Designing a nanobody against a DUF4783 domain-containing protein

Our target is a DUF4783 domain-containing protein from unclassified Bacteroidota.

Target sequence: MGFTQTQTIPPVIINALKVGNAAELAKNFNTEVELVILETEEVYSKAQSEIILKDFFAKNKPNDFKILHQGGKEDSKYGIGNLSTSNNVFRVYFLLKMKNEKLLIHQLRIEDNDE

Starting nanobody, numbered sequentially along the chain: EVQLQASGGGLVQAGGSLRLSCAASGRISRTYGMAWFRQAPGKEREFVTAIRLLDGSTSYTDSVKGRFTISRDNAKNTVYLEMNSLKPEDTAVYYCATSPLYLTDIGDDPNLYEYWGQGTQVTVSS

Modelled complex:
Amino acid sequence: MGFTQTQTIPPVIINALKVGNAAELAKNFNTEVELVILETEEVYSKAQSEIILKDFFAKNKPNDFKILHQGGKEDSKYGIGNLSTSNNVFRVYFLLKMKNEKLLIHQLRIEDNDE
Amino acid sequence: EVQLQASGGGLVQAGGSLRLSCAASGRISRTYGMAWFRQAPGKEREFVTAIRLLDGSTSYTDSVKGRFTISRDNAKNTVYLEMNSLKPEDTAVYYCATSPLYLTDIGDDPNLYEYWGQGTQVTVSS
């Protein structure tokens, strides 16, 4: 029996967050992404999202990213994790949906976790 | 951080109705989903229904479709669960929960929800 229902978060997304590589992360974006960075909420193109994330990572250089929870179904996956930077720990939420046999980021949220 | 307060439970005879409320305080965005789960004695917590605050899109577990209705009041950061035609098998503690992420096809996973209320008891007698 060769089939499994294993649905894992693509490692390239995890690593891109861990090192703050906006360009690599953006290769995994849908054509439009619902992006919430701190208090800014908007739907952006893939290209706009890359620019916003590049700016965020320049100001908040990551040194680690750890998944706290992940789950979902074959066509929809989510991840929740902590992004550690030199100054702050941010909570990151992302939603992936299957498109043309590839899981793409449809939502990405980064919230301040320094309460 | 988000705090949730569930209320409205009670004792009702089969065929009766109840309305539950879940009020949220703290940092909550319109892109959040809010959900009701329930737990009967000796059973695992199970998904009942969820709503996305932004657009009001909903999902329901099959056993409550047509009997339960979730709705929202964004001005009060509150969701409601109207429960009609109640059955003894609806007896449970009902919990509300919220998540910054929501889609109808994954809303039934309790691990999606980071914040949970304390629950309100619903008891349906024969």

Every structure and binding outcome here is computed rather than measured.

We begin with I106Y, in the binder's CDR3, and its predicted binding underperforms the starting design. Ile106 rests against the target's Ser76 and Tyr78. Tyrosine leaves Tyr78 and hydrogen-bonds to the target backbone at Lys73 and Ser76. Meanwhile the binder's Asp105 loses its hydrogen bond to Ser76, and Asp108 its salt bridge to Lys73, so the ring seems to unsettle its neighbours.

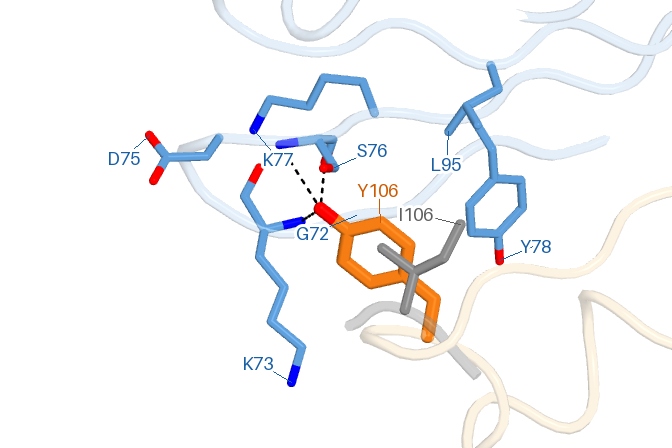
I106Y near the target's Lys73, Ser76 and Tyr78, with the old side chain gray, the new one orange and target residues blue. These views use one predicted model apiece and draw its polar contacts as dashes; the text goes by what most predictions agree on, which may be fewer bonds.

At the same position, I106Q is predicted to bind worse. Glutamine also leaves the target's Tyr78, bonding to the backbone of Gly72 and Ser76, and the same Asp105 and Asp108 contacts disappear. New hydrogen bonds apparently cannot repay those losses, so we keep isoleucine.

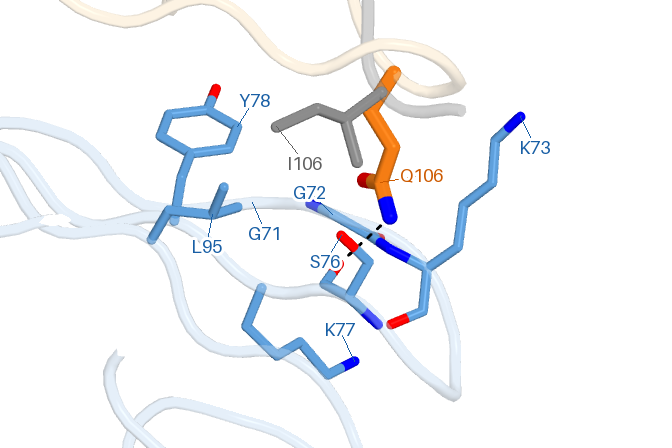
I106Q beside the target's Gly72, Ser76 and Tyr78.

The next step combines L101F, I106L, D109N and N111D in CDR3, giving a weaker predicted binder. Phe101 reaches the target's Tyr78 and Ile80 but leaves Gln107, Leu106 moves to Leu95, and Asp111 makes no lasting contact. Asn109 only grazes Tyr78, where aspartate formed a hydrogen bond. Loosening around that tyrosine may matter, but we cannot single out an edit.

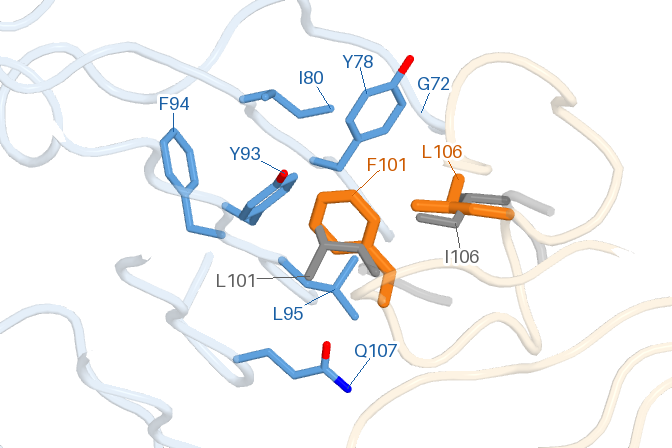
L101F and I106L among the target's Tyr78, Ile80, Tyr93, Phe94 and Leu95.

Now to CDR2, where the R52D variant's modelled binding outperforms the running best. Arg52 forms a salt bridge with the target's Glu34, whereas aspartate has no stable partner. The binder shifts, and in CDR1, Arg30 pairs with the target's Glu111 while Tyr32 hydrogen-bonds to Glu34. Other contacts go, so the gain plausibly comes from the new placement as a whole. We carry R52D forward.

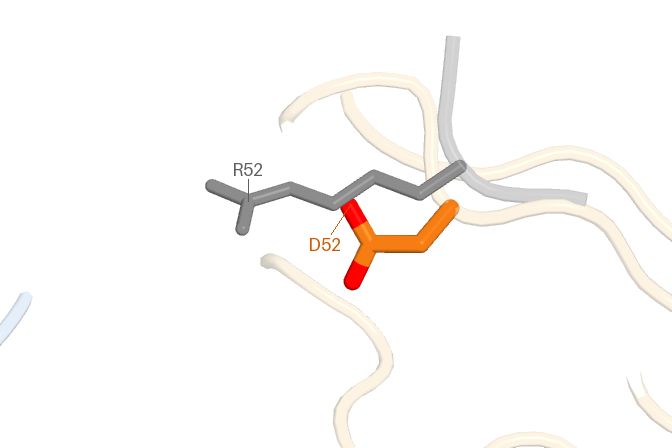
R52D, with the old binder laid onto the new pose and no target residue near enough to draw.

Back in CDR3, L112I is expected to bind about equally. Both greasy side chains lie against the target's Tyr78, which seems to accept either shape despite some lost packing elsewhere. Leucine stays.

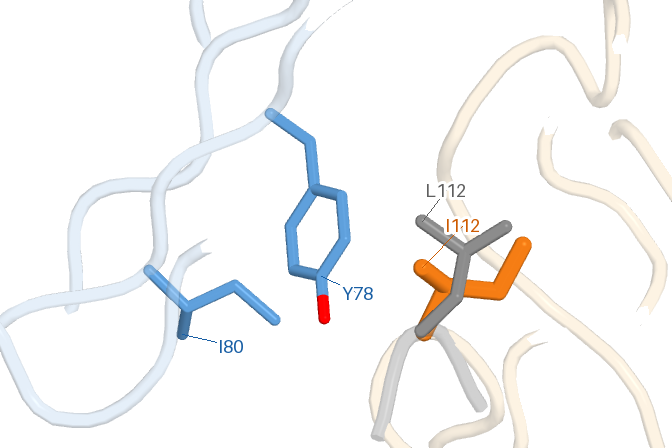
L112I next to the target's Tyr78 and Ile80.

D109P, also in CDR3, is a far weaker predicted binder. Asp109 sits against the target's Tyr78 and hydrogen-bonds to it. Proline's side chain cannot make that bond, and it constrains the backbone. Either could matter, but the variant has no reliable docked structure to inspect.

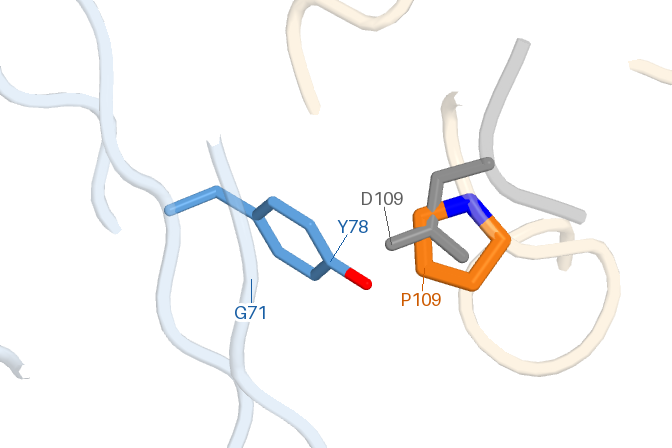
D109P near the target's Gly71 and Tyr78, with the variant laid onto the earlier pose.

Next come R27K and Y32F in CDR1, with I106R and D109S in CDR3. Predicted binding falls far below the running best, again without a trustworthy pose. The original residues supply a salt bridge to the target's Glu39, hydrogen bonds to Glu34, Glu41 and Tyr78, and packing around Ser76. Asp109 is replaced again, which is suggestive, but any of these edits could contribute.

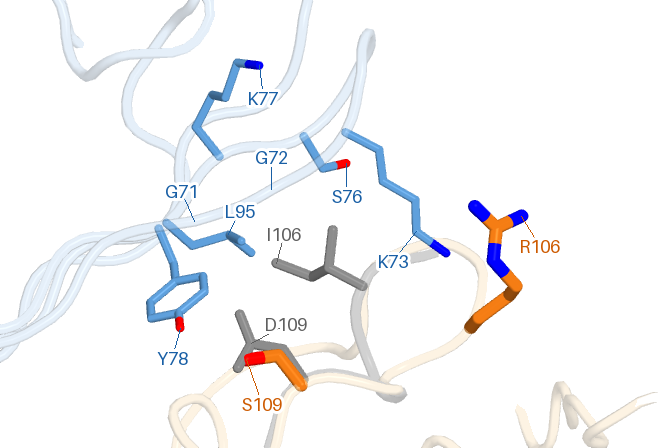
I106R and D109S near the target's Ser76 and Tyr78, with the variant laid onto the earlier pose.

The I106T variant binds worse in the prediction. Threonine keeps contact with the target's Gly72 and Tyr78 but gives up Lys73 and Ser76. It is branched like isoleucine, yet smaller and polar, and probably fills this spot less well.

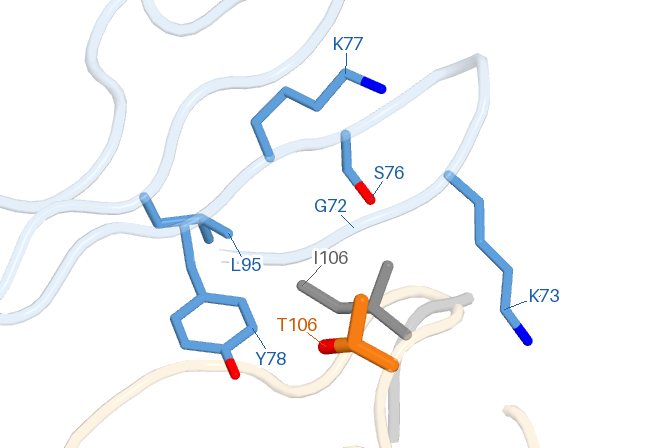
I106T among the target's Gly72, Lys73, Ser76 and Tyr78.

Next door, D105W is a much weaker binder by computation. Asp105 hydrogen-bonds to the target's Ser76 and, through its backbone, to Lys73. Tryptophan trades those bonds for packing against Ser76, Leu95 and Lys97, and CDR1 contacts rearrange. This lysine-flanked patch seems to suit a small acid better than a bulky ring.

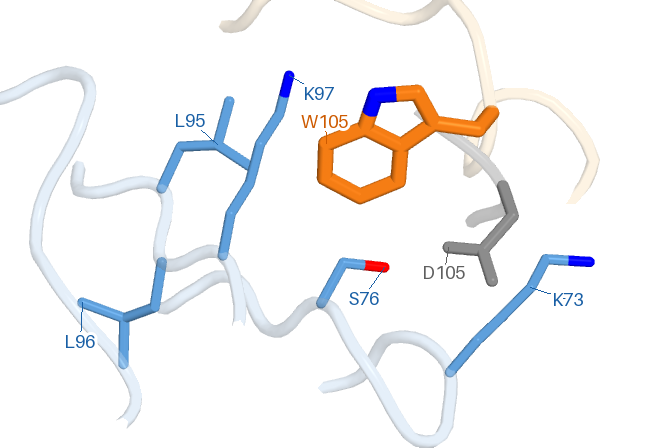
D105W with the target's Lys73, Ser76, Leu95 and Lys97.

With L103D, still in CDR3, predicted binding surpasses the running best. Leu103 has no persistent contact in the current pose. Aspartate lies against the target's Leu95 and forms a salt bridge with Lys97, so an idle side chain becomes a charge partner. That is the likeliest explanation, though CDR1 contacts also change. We keep L103D.

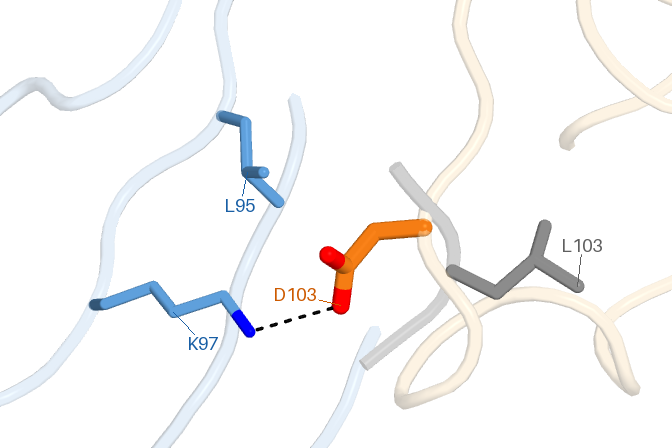
L103D beside the target's Leu95 and Lys97.

In CDR1, T31S is expected to bind about as well. Thr31 makes no regular contact, while serine hydrogen-bonds to the target's Arg109. However, the binder's Arg30 lets go of Glu111 and Asp112, perhaps cancelling the gain. The running best stands.

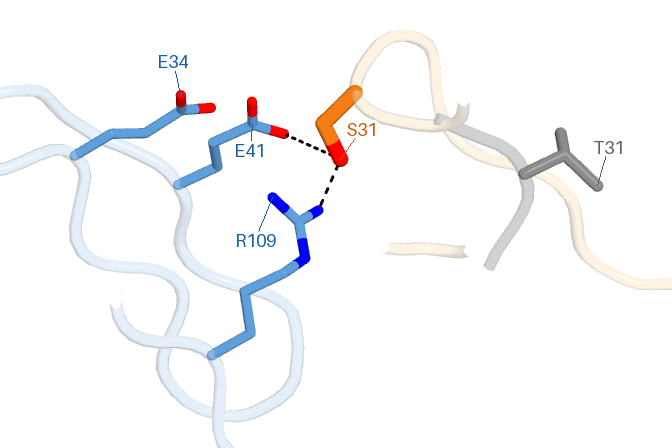
T31S near the target's Glu34, Glu41 and Arg109, with the old binder laid onto the new pose.

Combining S29N in CDR1 with P100M, I106Q and N111G in CDR3 yields a far weaker predicted binder. Asn29 is disengaged, Met100 preserves proline's contacts with the target's Tyr93 and Arg109, and Gly111 gains a backbone bond to Tyr78. Gln106 loses Leu95 and bonds to Ser76, while the binder's Asp105 loses its own bond there. That echoes I106Q alone, but the contacts don't explain so large a drop.

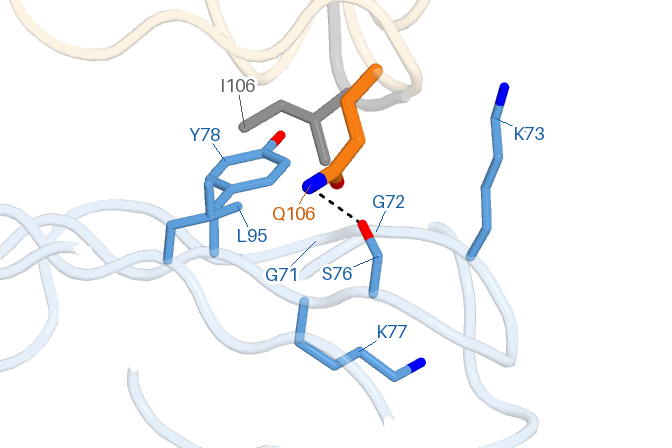
I106Q among the target's Gly72, Ser76, Tyr78 and Leu95.

The L112H variant's computed binding underperforms the running best. Histidine still touches the target's Tyr78, but leucine's backbone hydrogen bond to it is gone. Since isoleucine was tolerated earlier, the position appears to prefer an aliphatic side chain to a polar ring.

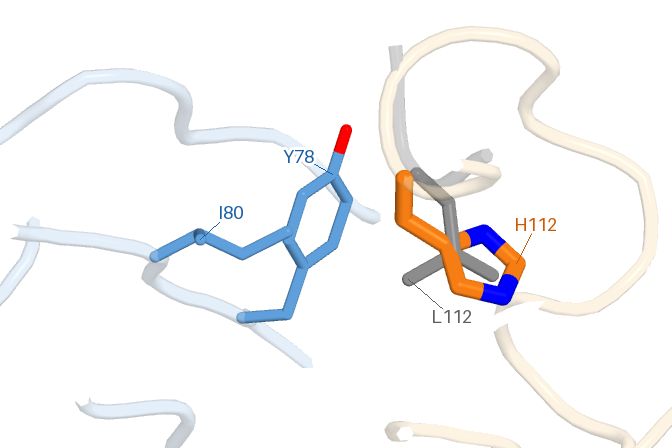
L112H against the target's Tyr78 and Ile80.

P110L, in CDR3, is predicted to bind about equally. Neither residue engages the target consistently, which probably explains the indifference. The running best is unchanged.

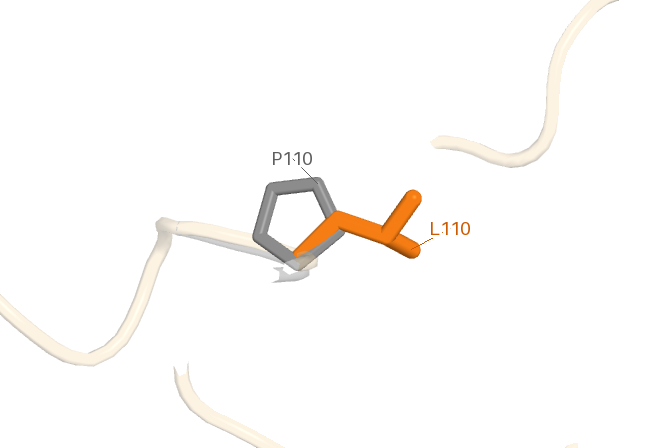
P110L, with no target residue close enough to be shown.

Now T31S, Y32R, I106V and P110L go in together, making a stronger predicted binder. Arg32 exchanges tyrosine's contacts with the target's Glu41 and Arg109 for a salt bridge to Glu34. Val106 retains isoleucine's packing on Ser76, Tyr78 and Leu95, and the binder's Asp109 gains a bond to the Gly72 backbone. Ser31 and Leu110 stay clear of the target, and each was neutral alone. That points toward Arg32 or Val106, though neither is isolated. We keep all four.

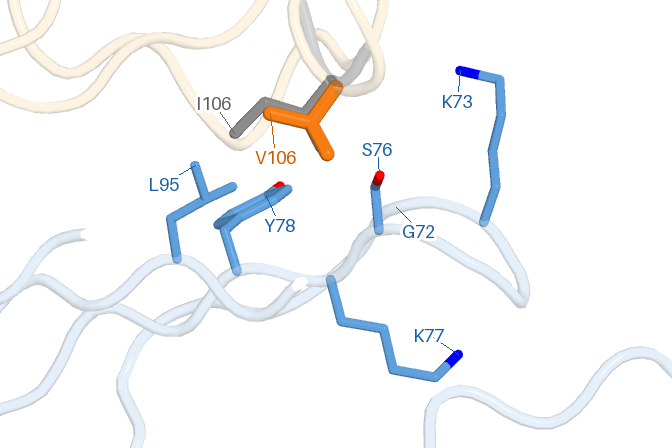
I106V among the target's Ser76, Tyr78 and Leu95.

This is our best design overall, carrying T31S, Y32R, R52D, L103D, I106V and P110L. Its modelled interface is confident, and it is predicted to bind far better than the start.

Final sequence: EVQLQASGGGLVQAGGSLRLSCAASGRISRSRGMAWFRQAPGKEREFVTAIDLLDGSTSYTDSVKGRFTISRDNAKNTVYLEMNSLKPEDTAVYYCATSPLYDTDVGDDLNLYEYWGQGTQVTVSS

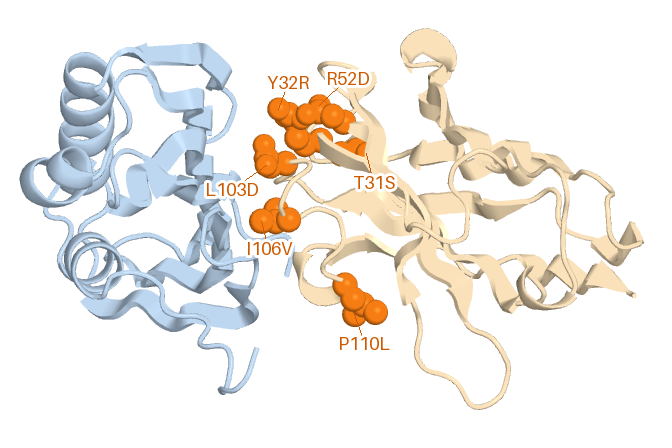
The final complex, with the target pale blue, the binder pale orange and side chains that differ from the start as orange spheres.

So what does this target want? The predictions favor a CDR3 that covers its exposed strands with nonpolar side chains. The binder's Pro100 and Leu101 meet Tyr93, while Leu101, Val106 and Leu112 gather around Tyr78. Position 106 does best with isoleucine or, in combination, valine, and position 112 with leucine or isoleucine.

Around that core, the predictions favor matched charges. Binder aspartates at 103, 105 and 108 face the target's Lys97 and Lys73, Glu114 pairs with Arg91, and Asp109 hydrogen-bonds to Tyr78. In CDR1, arginines at 27, 30 and 32 meet the target's Asp114, Glu111 and Glu34. Position 52 fares better as aspartate, even without a direct contact.

The predictions argue against aromatic or polar residues at binder position 106, tryptophan at 105, proline at 109 and histidine at 112. Above all, they favor edits judged by the whole interface, because a new contact can cost the neighbours theirs.